Designing a minibinder against a Labrys DUF2059 protein

The target is a DUF2059 domain-containing protein from Labrys, and its sequence here may cover just one domain: MLRLRTACLGLAFAFIGVNSLHADDAGRLAQAKEIIVLARTTDNMRKLFPTFLSQMKPMLMRQGADEKTAVEFSKRFAERLDKDLDKFVDLAAQVYAREFSEEDLANLIAFYKSPTGQKMVEKQPVIAQFMATVGMRWGQQVGSEVMGEYLKERAGNKSATP

The site is mostly helical, a surface rich in phenylalanine, methionine and leucine, with polar and charged side chains alongside.

The starting binder has 83 residues: MTVEEAFARFRERYLEASDEAGQEIAAQLSPGQRALLFLRLVRVLFKEAAREVFGPDAEPFLFLIDIIFDEFEEEAEEEAEEE

Modelled complex:
């Protein structure tokens, strides 16, 4: 629930004149934005936009919108997706700057600039797909084992054949 | 009736697909309030769709959807104030 009335005002006043590292908040935000670029976060989000947009018109019409309204609102929303990615980066960078020290952010940048870091970014979708598959197979195997134990208990409790 | 009150009453109807109660509530709202109610309802719908389509990958989209709809609501509030 981060409305405009709260976030920007708090940043301006709290911290003038102290011997803290808060004067370097702009530096940490720049580091955080660099990490988001190096990790290809917004590039990967853009790849998903066509899939999501294809669902908006039928979804709005299922909820009772006429076709003209569904088309016009979907178009208005689509125009904002790319425009608001910059705002997304700004807000996500604030989370990084809050959660990580300047040293952590520097280490993350060095990692993402490395050949191994870039390979990890490139391979992340394949790894994520594999992990989802493994998790599904694991859940199916556990479910089969639990059902098998249940059925053995029922068979053991059944009266002996005549 | 406030937009928050209208949204609370619409959430049950929205899931059960009834227009009659919605029309009675909308008649009690100004044009600006109706626009804000529409935006709140569609925000919920779009976030649910993102979860269904993307599963665990939805989180960045949920955040982006909120950014976009916050701006839509701000624009609707500004237009209502210019009247």

Its third and fourth helices lie against target residues including M45, F52, F73, F77 and F88, while its glutamates pair with target R76, R80 and K87. All structures here are predicted, and every binding outcome is computed from their interfaces rather than measured. Each mutant is made from, and compared with, the best design so far, called the baseline.

The first mutant is L64N, in the binder's fourth helix, where the leucine rests against target M45, F49, L81, D84 and F88. The change is predicted to destabilize the complex severely. No reliable binding mode emerges, but a polar amide probably fits poorly among such largely hydrophobic neighbors.

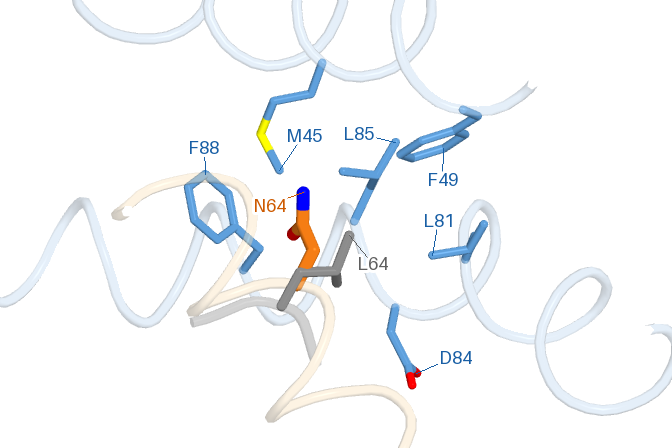
Binder L64N is overlaid on the baseline pose, with the old side chain in gray, the new one in orange, and target M45, F49, L81, D84, L85 and F88 in blue. In every panel, a dashed line is a polar contact in that particular model; the text counts only contacts that most of the models share.

In the binder's third helix, L45D replaces a leucine touching target M59 and Q63. Computed binding goes up, and this becomes the baseline. The aspartate keeps the M59 contact and hydrogen bonds to Q63, suggesting that a polar partner suits that glutamine. Binder F38, V42 and V53 also pick up contacts.

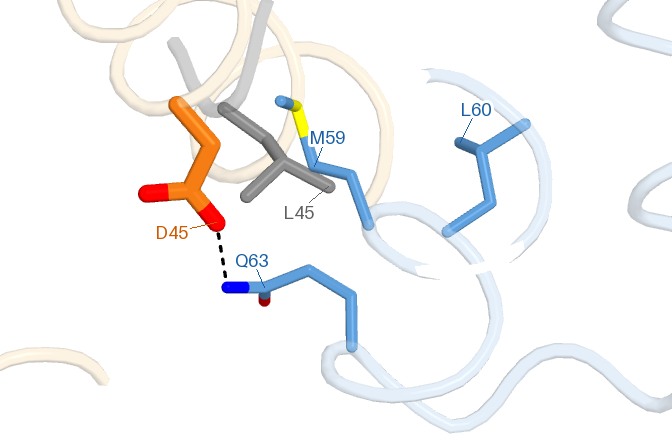
Binder L45D is shown with target M59, L60 and Q63.

F63Y adds a hydroxyl to a binder ring lying on target F88 and L91. Predicted affinity is about the same, so the baseline stands. The tyrosine loses L91 but retains F88, which may be enough here.

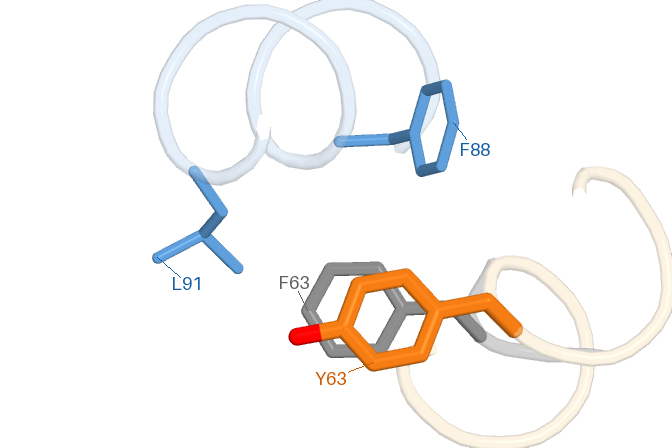
Binder F63Y appears beside target F88 and L91.

I68V shortens a fourth-helix side chain that meets target F77, R80, L81 and D84. This is predicted to weaken binding. Valine reaches the same residues, so the local contacts offer no clear explanation, though it may fill the space less snugly.

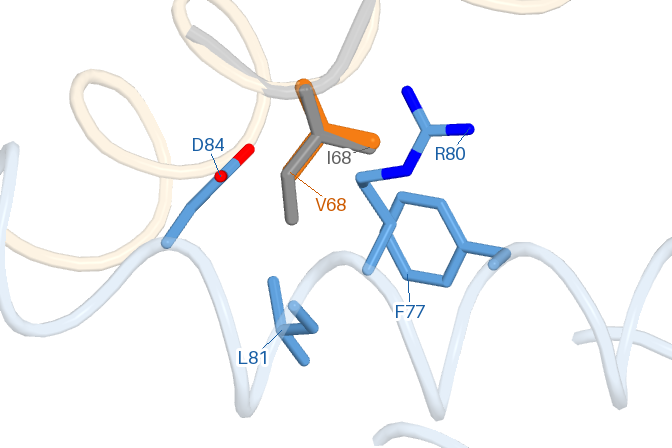
Target F77, R80, L81 and D84 are drawn around binder I68V.

The next mutant is R51I+V53R+D57N. Binder R51 has no consistent partner, V53 touches target T51 and F52, and D57 grazes target Q124, P125 and A128. The predicted effect is positive, and all three changes enter the baseline. Binder I51 remains without a regular contact, R53 lies against target T51 and Q55, and N57 rests on target P125 and hydrogen bonds to its backbone. An amide can donate that bond where a carboxylate cannot, a plausible contribution, but no change is tested alone.

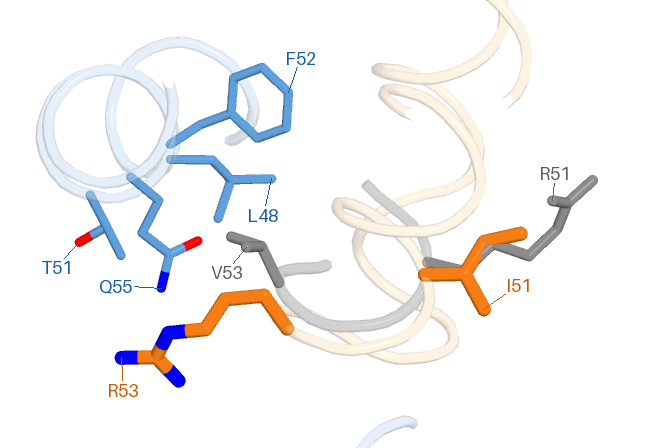
Binder V53R and R51I are shown with target L48, T51, F52 and Q55.

F46L replaces a third-helix ring surrounded by target F52, M56, M59, L60, F73 and F77. Predicted affinity falls. Leucine no longer reaches L60 or F73, so this broad pocket seems to need size as well as hydrophobicity.

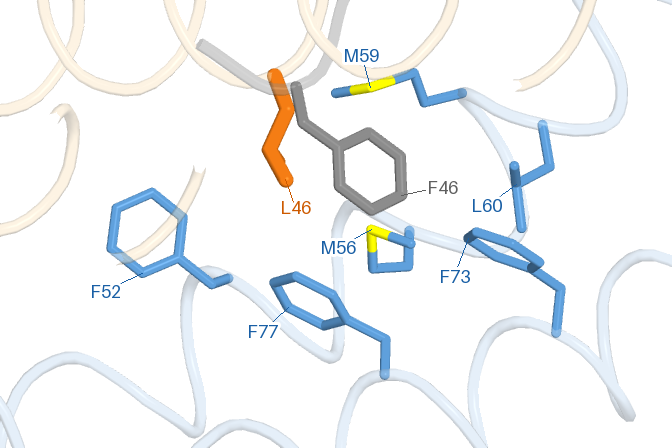
Binder F46L is drawn among target F52, M56, M59, L60, F73 and F77.

A50P+N57L+F72D alters a binder alanine touching target F52, the asparagine bonded to target P125, and a ring lying on target F73, R76, F77 and R80. Computed binding goes down sharply. Binder D72 forms salt bridges with both arginines but gives up the aromatic packing, L57 loses the backbone bond, and P50 has no lasting contact. Proline may also distort the third helix, and the individual costs cannot be separated.

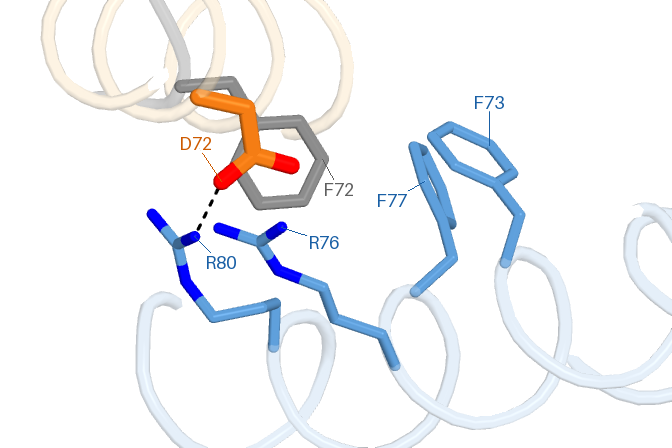
Binder F72D appears with target F73, R76, F77 and R80.

In F46M+L64W+E71K, the binder residues replaced are the ring in the pocket around target M56, the leucine against target M45, F49, D84 and L85, and a glutamate that bridges target R80 and K87 while sitting near D84. The combination is predicted to weaken binding greatly. The binder cannot be placed with confidence, so crowding by tryptophan, repulsion of lysine and loss of the ring are only possible explanations.

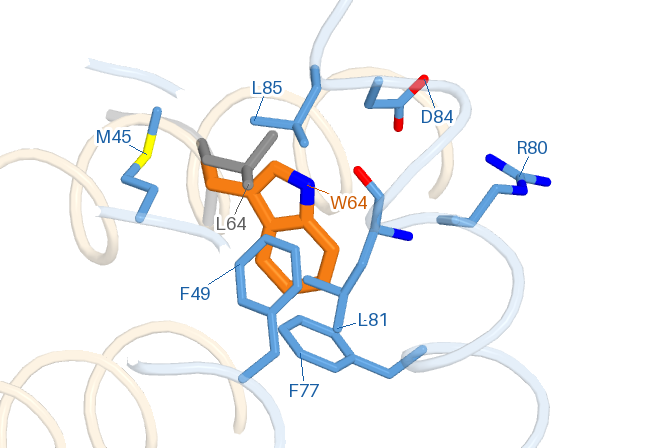
Binder L64W is overlaid on the baseline pose near target M45, F49, L81, D84 and L85.

A50S puts a hydroxyl on the binder alanine next to target F52. The predicted effect is negative. Serine only brushes target F52 and Q55, and binder F46 loses target L60 and F73. A small nonpolar residue probably seats this helix better.

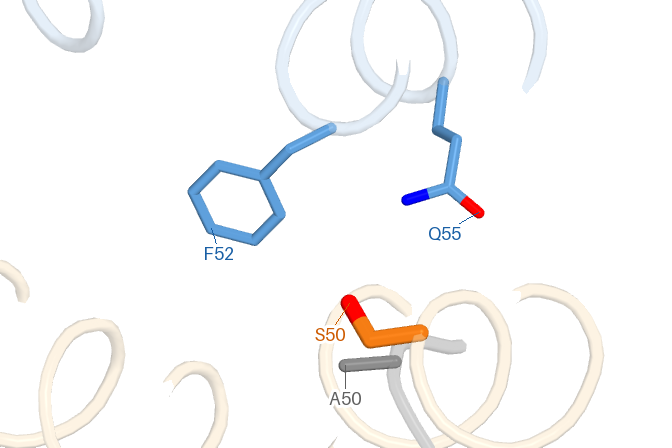
Binder A50S is shown beside target F52 and Q55.

Back in the fourth helix, I67R replaces an isoleucine contacting target D84, K87, F88 and L91. Predicted affinity falls steeply. Arginine makes a salt bridge to D84, but sits close to the positive K87 and leaves F88 and L91. The new ion pair apparently cannot repay those costs.

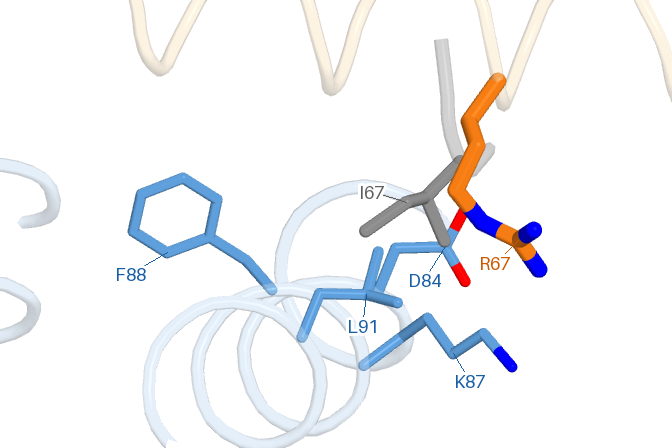
Target D84, K87, F88 and L91 are drawn with binder I67R.

L64I swaps in an isomer for the binder leucine touching target M45, F49, D84 and L85. It is predicted to destabilize the complex. Isoleucine keeps M45 and L85 and gains target L81, but loses F49 and D84. Taken with L64N, this suggests that both shape and nonpolar character matter.

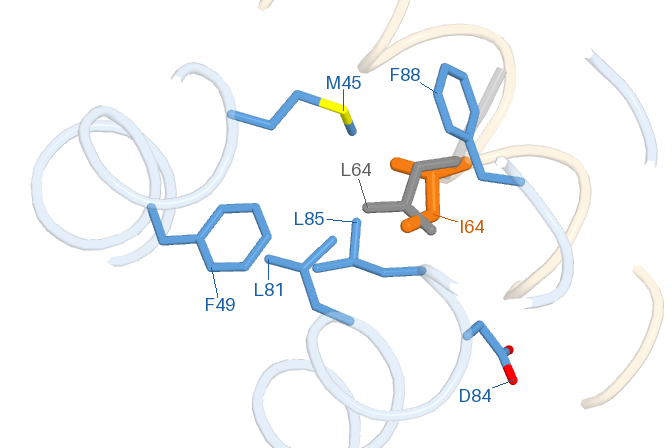
Binder L64I appears among target M45, F49, L81, D84, L85 and F88.

I67S revisits the binder isoleucine lying across target D84, K87, F88 and L91. The predicted effect is strongly negative. Serine hydrogen bonds to D84 and loses the rest. Since long and short polar replacements both abandon F88 and L91, hydrophobic packing is probably this position's main job.

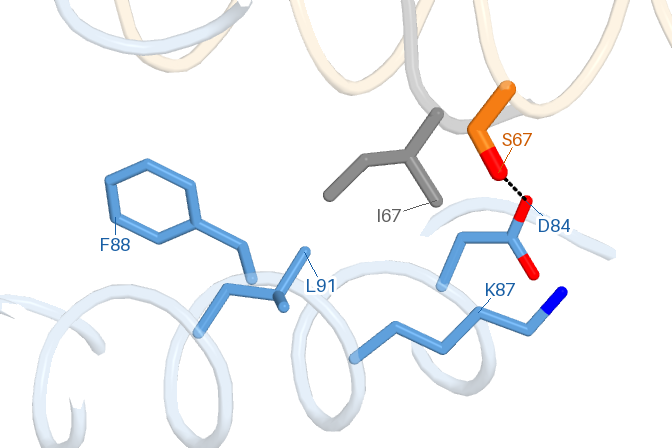
Binder I67S is shown with target D84, K87, F88 and L91.

Near the start of the binder's fourth helix, P56E replaces a proline resting on target A128, Q129 and A132. Computed binding goes down by a large margin. Glutamate merely skims A128, and third-helix contacts with target F52 and F73 are also lost. The compact proline may both fit this patch and help position the helices.

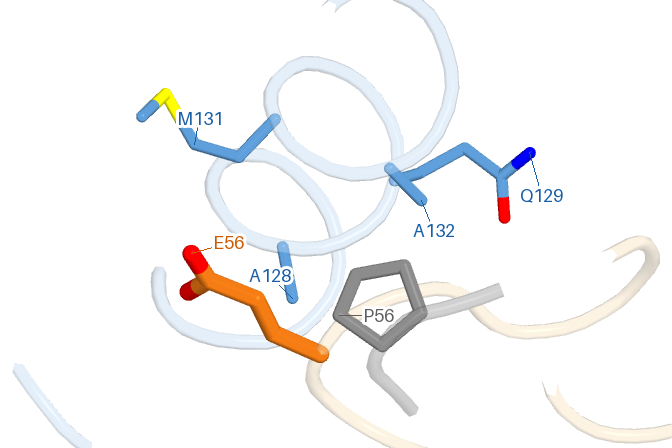
Binder P56E is drawn beside target A128, Q129, M131 and A132.

D45N+F61Y+F72K changes the binder aspartate beside target Q63 and two rings, one against target M45, F49 and F52, the other against target F73, R76, F77 and R80. This mutant is predicted to destabilize the complex substantially. Its modelled placement is too uncertain to read contacts from. Burying a hydroxyl and removing a ring could each hurt, but no single change can be blamed.

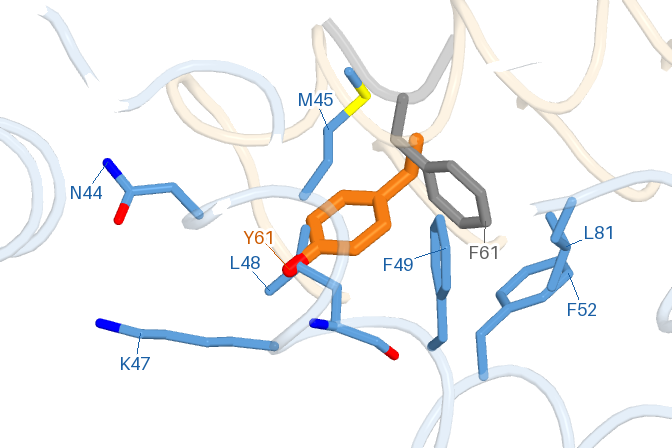
Binder F61Y is overlaid on the baseline pose near target M45, L48, F49, F52 and L81.

Y14G removes a binder loop side chain that only grazes target Q63. It is predicted to strengthen binding and is kept. Glycine makes no persistent contact itself, but binder E16 now forms a salt bridge with target R62, and the backbone of binder A17 hydrogen bonds to target Q63. A more flexible loop may settle closer to the target, outweighing some packing lost at binder V42 and D45.

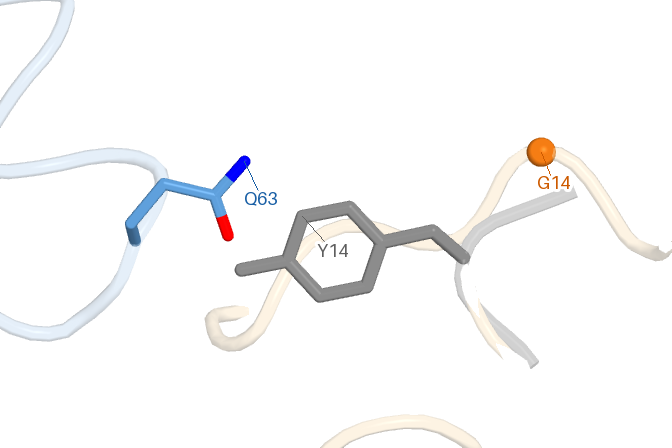
Binder Y14G is shown with target Q63.

The best design overall carries Y14G+L45D+R51I+V53R+D57N, with a confidently modelled interface and predicted binding far stronger than at the start. Its sequence is: MTVEEAFARFRERGLEASDEAGQEIAAQLSPGQRALLFLRLVRVDFKEAAIERFGPNAEPFLFLIDIIFDEFEEEAEEEAEEE

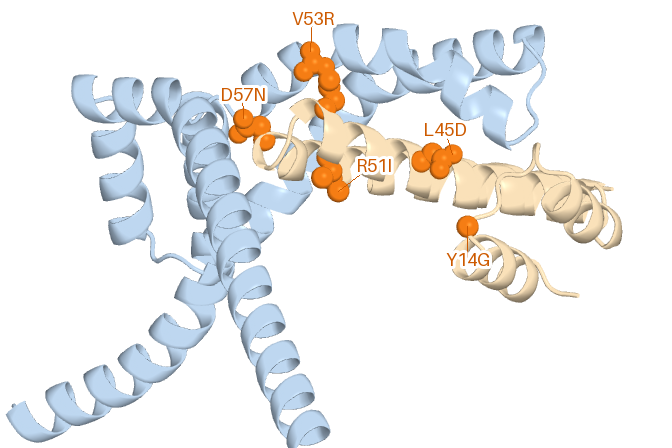
The final complex shows the target in pale blue and the binder in pale orange, with side chains that differ from the start as orange spheres.

For this target, the predictions favor a closely fitted hydrophobic core. On the binder, that means a large aromatic at 46, alanine at 50, proline at 56, leucine at 64, and isoleucine at 67 and 68. Binder F61 and F72 also look worth keeping, although they are changed only in combinations, while position 63 accepts phenylalanine or tyrosine.

Around that core, the predictions favor polar partners: binder D45 for target Q63, a glycine at 14 that seems to let the loop reach target R62 and Q63, and possibly binder N57 for the backbone of target P125. Binder E71 and E75 complement target R76, R80 and K87, though neither is tested alone. The changes to avoid are those that shrink, reshape or add polarity to core side chains, even when the replacement offers a new salt bridge or hydrogen bond.